The target is a secretion system C-terminal sorting domain-containing protein from the Bacteroidota/Chlorobiota group.

Target sequence: MISSKHRNNQPEIPEKFSLKQNYPNPFNPITLIQFDIPKSGMVKLYIFDVTGRMIDVLVNEELSVGTYEYSFNAGELPSGVYFYKLESDGQKITKKMVLNK

Starting nanobody, numbered sequentially rather than by an antibody scheme: EVQLVESGGGLVQAGGSLRLSCAASGSIFNLDLRRWYRQAPGKQRELVASITTLGYTKYVDSVKGRFTISRDNAENTLYLQMNSLKPEDTAVYYCWDLDYGPNTRDYWGQGTQVTVSS

Co-folded model of the target and the binder:
Amino acid sequence: MISSKHRNNQPEIPEKFSLKQNYPNPFNPITLIQFDIPKSGMVKLYIFDVTGRMIDVLVNEELSVGTYEYSFNAGELPSGVYFYKLESDGQKITKKMVLNK
Amino acid sequence: EVQLVESGGGLVQAGGSLRLSCAASGSIFNLDLRRWYRQAPGKQRELVASITTLGYTKYVDSVKGRFTISRDNAENTLYLQMNSLKPEDTAVYYCWDLDYGPNTRDYWGQGTQVTVSS
């Protein structure tokens, strides 16, 4: 399953909850998803297909304040549009990404 | 509320095979993503394999080619076929499900012991 990496070269405490567009996009088969957590708590990062089916869970744990980067490996998934959704502290952001095999 | 019950563990000689099952019951909304984890004595719980509703799978490198995850969606049952077992596979194996819906929650089974002797 996909491992995570906390980026130590980001020196600031983020001011707001944010989710960046994945990079690369389109991707094949690995992409990076970066997000900011301004308040410690339970963080969830889910991957869905276009029909709303859950494809993967990248984060489902308590995280401290900081900026995070997770890799997503699509593996054998078919080319298409997928959504990634970040949830924390009652806030939600959804973005889409394109797998082009 | 979802209840997960594993079965099929036991003692087996190295090179042998076991098939684990995990039955899901209760008030289930959606089990799109299902996984097996394992925990060896003195180690952290680790992901072994995952499977989606459409049958897409992922495996940890140490079991790839030896283990096969599968699911029977009509019976809400998850399987792990374990072939070519090694002493290093000795662990308690847990099934894990994310019931995704209006009140999304993950669930763990009680675990089933797998012991692989030399």
């Amino acid at each position: 399953m996909i491992s995570s990496k906390h980026r130590n070269n980001q020196p600031e405490i983020p001011e707001k909850f944010s989710l960046k567009q994945n990079y690369p996009n389109p991707f094949n088969p690995i992409t990076l998803i970066q997000f900011d957590i301004p308040k410690s708590g339970m963080v969830k990062l889910y991957i869905f297909d276009v029909t709303g089916r859950m494809i993967d869970v990248l984060v489902n744990e308590e995280l401290s304040v900081g900026t995070y980067e997770y890799s997503f490996n699509a593996g054998e998934l078919p080319s298409g549009v997928y959504f990634y959704k970040l949830e924390s502290d009652g806030q939600k952001i959804t973005k889409k990404m394109v797998l082009n095999k | 509320e979802v209840q997960l019950v594993e079965s099929g563990g036991g003692l087996v000689q190295a090179g042998g095979s076991l098939r684990l099952s995990c039955a899901a019951s209760g008030s289930i909304f959606n089990l799109d993503l299902r996984r097996w984890y394992r925990q060896a004595p003195g180690k952290q719980r680790e992901l072994v394999a995952s499977i989606t509703t459409l049958g897409y799978t992922k495996y940890v490198d140490s079991v790839k080619g030896r283990f096969t995850i599968s699911r029977d969606n009509a019976e809400n049952t998850l399987y792990l076929q374990m072939n070519s077992l090694k002493p290093e596979d000795t662990a308690v194996y847990y099934c894990w499900d994310l019931d995704y819906g209006p009140n999304t929650r993950d669930y763990w089974g009680q675990g089933t012991q797998v012991t692989v002797s030399s």

All structures and binding effects described here came from computation, not experiment.

## Variant 1: CDR1 and CDR2

L31N/D32S/L54V was expected to enhance affinity and became the current lead. In CDR1, L31 had made no steady contact, whereas N31 hydrogen-bonded to the backbone of target loop residues G52 and M54 and lay against target R53. S32 gave up the hydrogen bond and most of the packing of D32, while V54 in CDR2 still touched target R53. Farther off, binder Y100 gained a hydrogen bond to target K85. Asparagine's amide suits exposed backbone and may have driven the gain, but it was not tested alone.

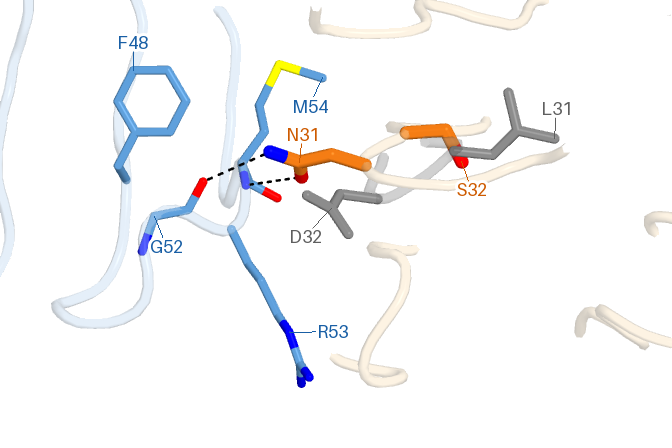
D32S and L31N near target G52, R53 and M54, with old side chains in gray, new ones in orange and target residues in blue. Only one of the repeated predictions is pictured each time, with dashes for its possible hydrogen bonds; only those that persist from model to model count as bonds in the text.

## Variant 2: positions 31, 32, 52 and 54

N31L/S32D/T52I/V54G was expected to reduce affinity and was set aside. Restoring leucine at binder position 31 removed its backbone hydrogen bonds, and G54 had no side chain to offer target R53. Binder Y100 also lost its bond to target K85. These losses probably outweighed the renewed packing of binder D32, while I52 simply met target I55 as threonine had.

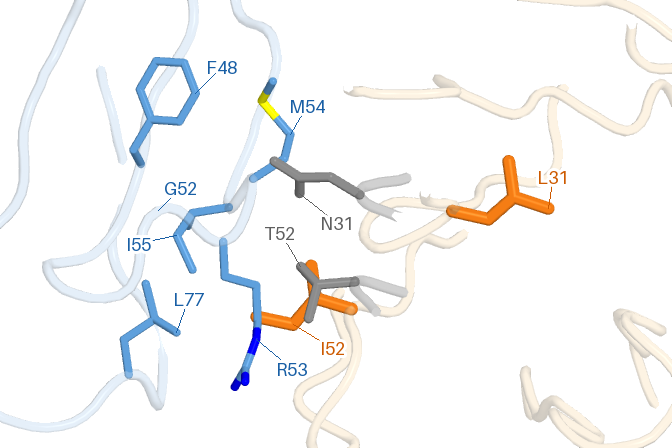
T52I and N31L near target G52, R53, M54 and I55.

## Variant 3: isoleucine at 33

L33I was expected to leave affinity essentially unchanged, so the current lead stayed. Binder L33, in CDR1, had rested on target strand residues D56 and V57. Isoleucine kept V57 and traded D56 for target M54 and I55, while binder T104 lost contact with target Y46. Similar size and hydrophobicity apparently made this an even exchange.

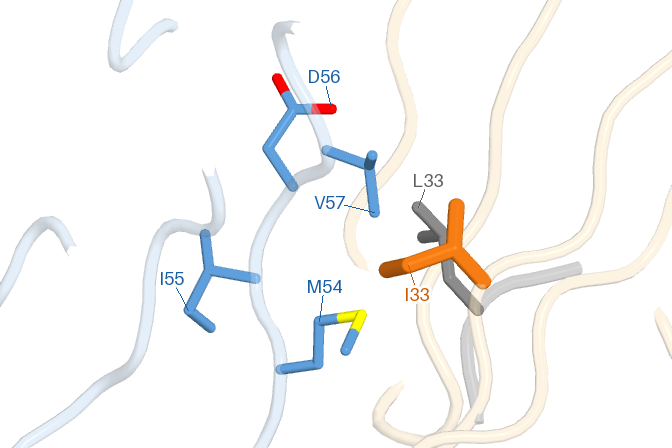
L33I beside target M54, I55, D56 and V57.

## Variant 4: glycine at 33

With L33G, affinity was expected to fall sharply, and the mutation was dropped. No reliable binding arrangement emerged. Glycine removes the side chain that covered target D56 and V57 and makes the backbone more flexible, so it may have both left a gap and loosened CDR1.

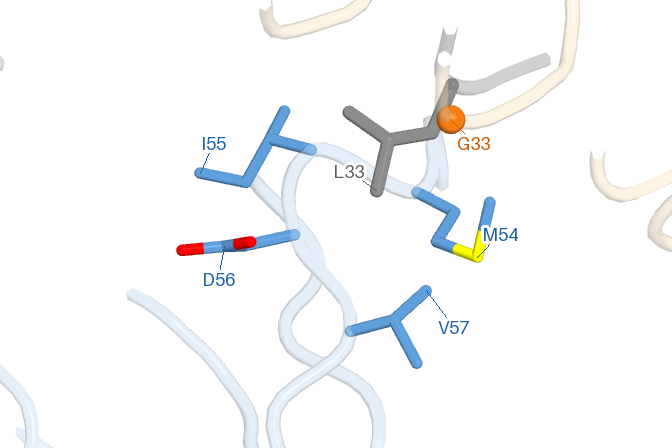
L33G beside target residues M54 through V57.

## Variant 5: position 31 and CDR2

N31M/V54W/Y56E/T57K was expected to reduce affinity greatly and was not kept. The complex could not be modelled with confidence, leaving only the old contacts to reason from. Methionine lacks the hydrogen-bonding amide of binder N31, tryptophan adds bulk beside target R53, and glutamate puts a charge where binder Y56 had covered hydrophobic target L77 and P78. Binder T57 had no steady partner.

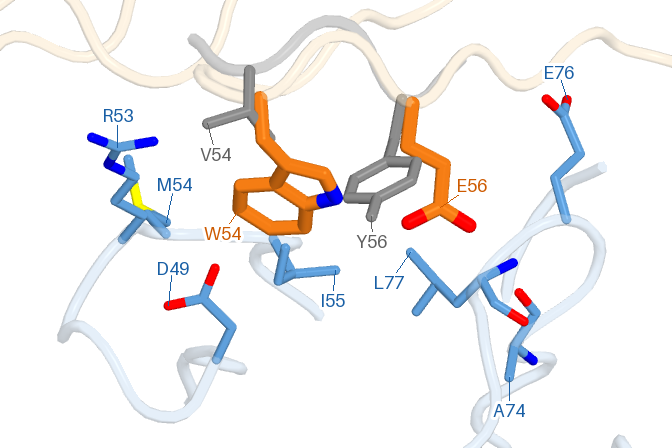
Y56E and V54W laid onto the current lead's pose, near target R53, I55, E76 and L77.

## Variant 6: positions 31, 32 and 100

A large reduction in affinity was expected for N31E/S32W/Y100I, which was discarded. It had no dependable docked structure. In CDR3, Y100 had packed against target Y46, F48 and M54 and bonded to K85, and isoleucine has neither its ring nor its hydroxyl. Binder E31 could not donate hydrogen bonds as asparagine does, and W32 may have crowded the target loop.

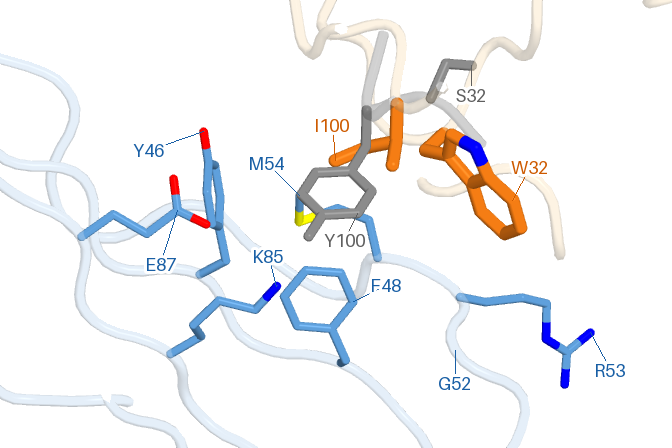
Y100I and S32W near target Y46, F48, M54 and K85.

## Variant 7: CDR2 and CDR3

T57D/Y59L/L98E/Y100F was also passed over, as it was expected to reduce affinity severely. Its placement on the target was uncertain. Binder T57 and Y59 had made no steady contacts, and F100 kept a ring but lost the hydroxyl. L98E is a plausible cause, since it put a charge where leucine had met hydrophobic target M54 and V57, although the mutations were not separated.

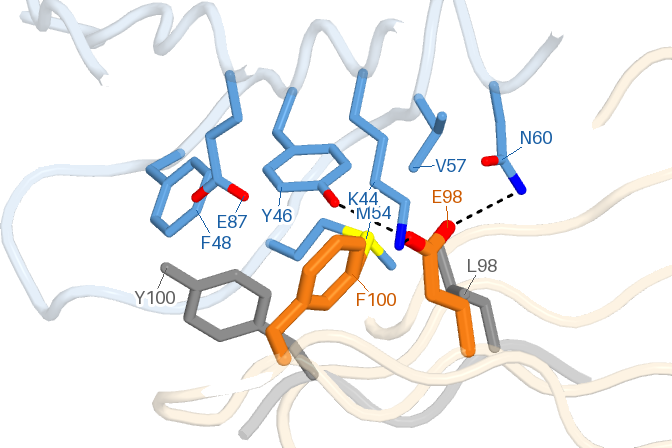
Y100F and L98E near target Y46, F48, M54 and V57.

## Variant 8: tryptophan at 33

L33W was expected to reduce affinity substantially, and the current lead kept its leucine. The prediction gave no convincing complex. Tryptophan was probably too large for the space against target D56 and V57. Together with the glycine and isoleucine results, this suggested a site suited to a mid-sized aliphatic side chain.

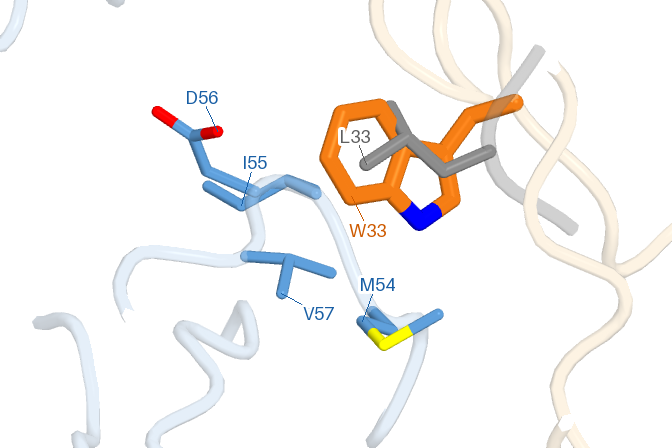
L33W beside target M54, I55, D56 and V57.

## Variant 9: positions 52, 104 and 106

For T52V/T104I/D106Y, the expectation was a steep drop in affinity, and nothing was carried forward. No trustworthy pose was found. Binder T52 had touched target I55, while in CDR3, T104 lay against target Y46 and D106 grazed target N60. Each mutation replaced a small polar side chain with a more hydrophobic one, but these modest contacts do not explain so large an effect.

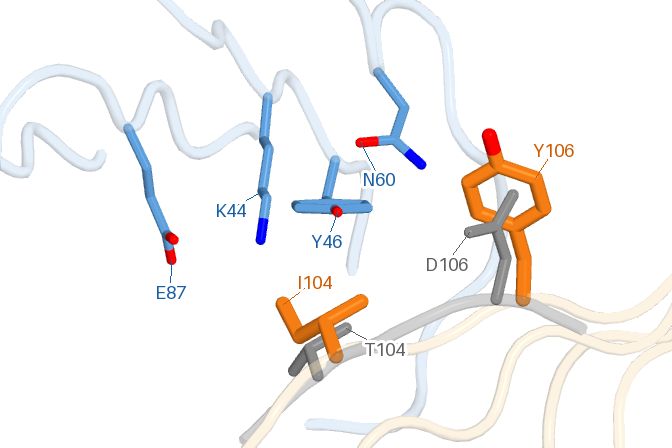
T104I and D106Y near target K44, Y46 and N60.

## Variant 10: positions 32, 52 and 57

S32I/T52Y/T57N was expected to reduce affinity markedly and went no further. Its binding mode remained unresolved. Binder S32 had only brushed target M54, T52 had sat against target I55, and T57 had no lasting contact. Enlarging the first two side chains may have held the binder away from the target surface.

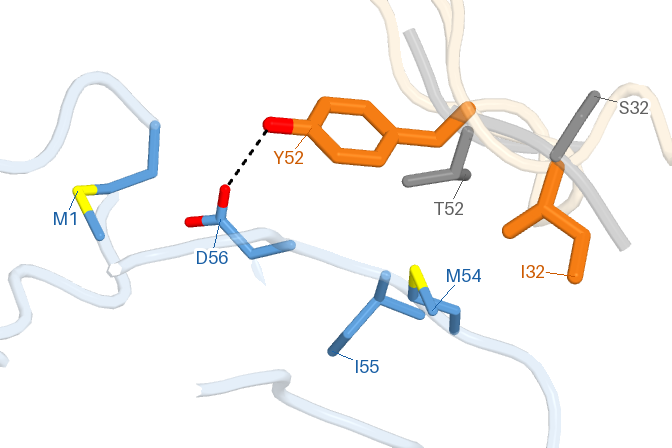
T52Y and S32I near target M54, I55 and D56.

## Variant 11: positions 32, 52 and 98

Much weaker affinity was expected from S32F/T52Y/L98F, so the current lead stood. Again there was no credible complex. Aromatic rings replaced smaller binder side chains facing target M54, I55 and V57. The shared T52Y mutation made crowding at binder position 52 a suspect here and in variant 10, though neither isolated it.

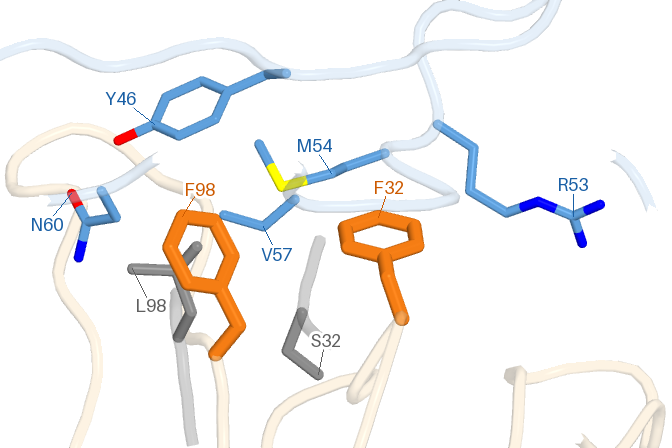
L98F and S32F near target R53, M54 and V57.

## Variant 12: serine at 52

T52S was expected to enhance affinity, and this variant became the current lead. Serine met target I55 just as threonine had, so the contacts alone do not explain the gain. Losing a methyl group may have eased a tight fit in CDR2. That would agree with the poorer predictions for variants carrying isoleucine, valine or tyrosine here, although all had other mutations.

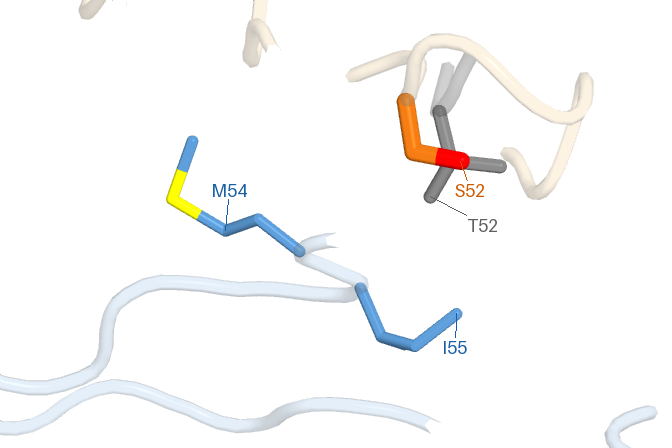
T52S beside target M54 and I55.

## Variant 13: CDR1 and CDR3

F29S/L33V/L98F/Y100F took over as the current lead, since it was expected to enhance affinity. Where binder L98 had reached only target M54 and V57, F98 also covered K44, Y46 and N60 on the target's strands. Binder V33 added target M54 to its D56 and V57 contacts. Binder F100 kept only target M54, losing Y46, F48 and K85, and position 29 made no steady contact before or after.

The broader reach of F98 may have compensated for the losses at position 100, though no single mutation can take the credit. L98F and Y100F had both appeared in discarded variants, showing why a combination's outcome cannot be assigned to each member.

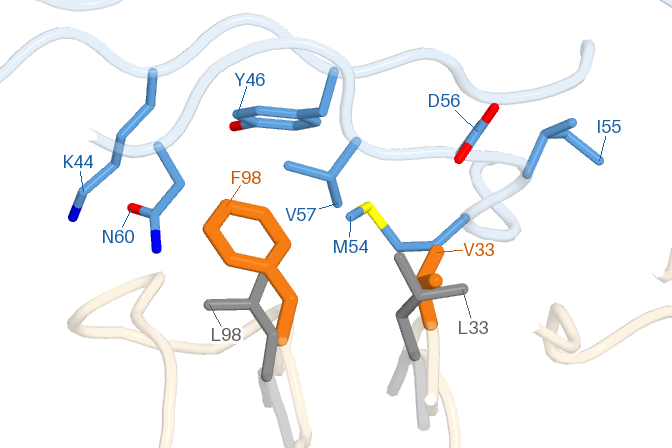
L98F and L33V near target K44, Y46, M54, V57 and N60.

## Variant 14: positions 31, 56 and 58

N31H/Y56R/K58H was expected to reduce affinity considerably and was not adopted. Binder K58 had formed a salt bridge with target D56 and a hydrogen bond to the backbone of target N73; the shorter, mostly neutral histidine touched only target M1. In the current lead, Y56 packed against target I55 and L77 and bonded to the backbone of N73 and A74. Arginine kept only L77 and bonded to target E76's backbone instead. Binder H31 retained the bond to target M54 but not G52. Several polar anchors were thus lost together, probably explaining the decline.

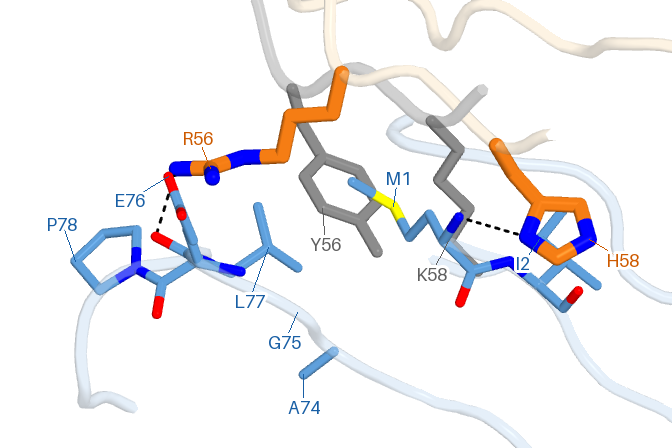
Y56R and K58H near target M1, A74, E76 and L77.

## Variant 15: asparagine at 56

Y56N alone was expected to reduce affinity strongly, leaving the current lead in place. Asparagine still touched target L77 and bonded to the backbone of target A74 and E76, but lost I55 and N73. The binder shifted: its T53 gained hydrogen bonds to target I55, while its N31 lost those to target G52 and M54. Tyrosine's long ring therefore seemed to help position the whole binder, including CDR1.

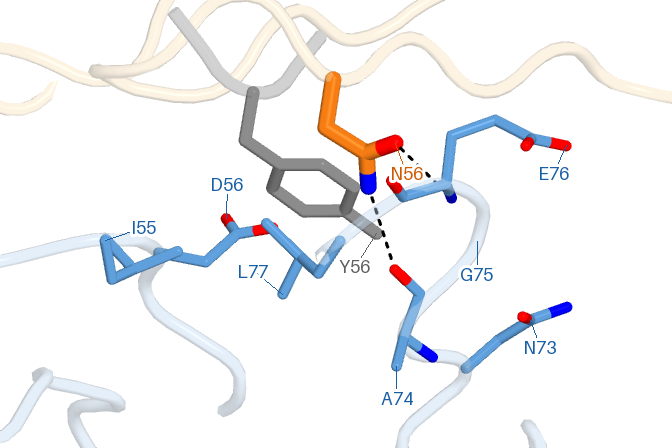
Y56N near target I55, N73, A74, E76 and L77.

## Variant 16: positions 31, 35 and 52

N31Y/R35E/S52T was expected to bring a major reduction in affinity and was rejected. No well-supported complex formed in the model. Binder R35 had made a salt bridge with target D56 and a hydrogen bond to the backbone of target V57, whereas glutamate would be expected to repel D56. Binder Y31 also replaced the amide that held the target loop, and S52T undid an earlier predicted gain.

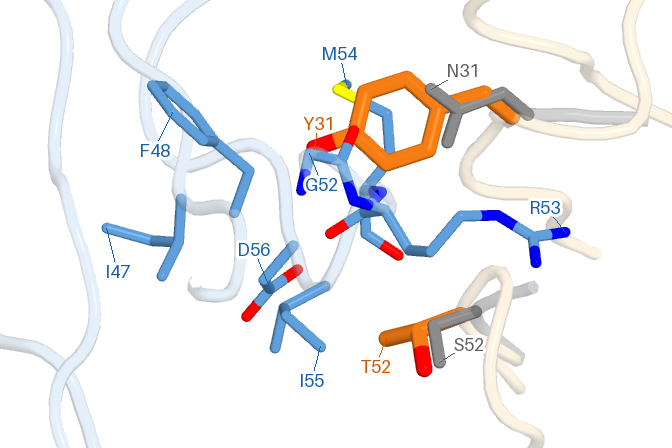
N31Y and S52T laid onto the current lead's pose, near target G52, R53, M54 and I55.

## What the predictions favor

The best design was variant 13, carrying F29S/L31N/D32S/L33V/T52S/L54V/L98F/Y100F. It had a confidently modelled interface and was expected to bind far more tightly than the starting nanobody.

Final sequence: EVQLVESGGGLVQAGGSLRLSCAASGSISNNSVRRWYRQAPGKQRELVASISTVGYTKYVDSVKGRFTISRDNAENTLYLQMNSLKPEDTAVYYCWDFDFGPNTRDYWGQGTQVTVSS

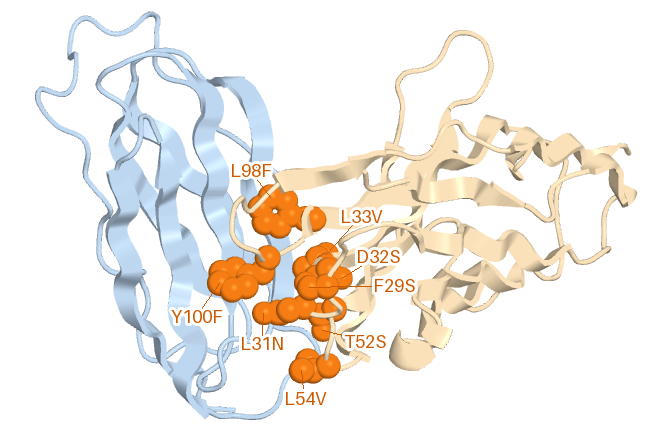
The final complex, with the target in pale blue, the binder in pale orange and side chains that differ from the start as orange spheres.

The predictions favored a binder that covered the target's R53 to V57 stretch with closely fitting side chains and secured it with polar contacts. Target D56 paired with two positive binder residues, R35 and K58, while the target backbone at G52 and M54 was held by the small amide of N31. Neither feature was tested in isolation.

Single mutations gave the firmest guidance: a mid-sized aliphatic residue at binder position 33, serine over threonine at 52, and tyrosine over asparagine at 56, where the ring spanned target I55 and L77. In CDR3, the best combination placed F98 across target K44, Y46, M54, V57 and N60, with W96 on V57 and F100 on M54.

The predictions argued against glycine or tryptophan at binder position 33. Less directly, they disfavored bulk at 32 and 52, acidic residues at 56 and 98, and loss of the positive charges facing target D56.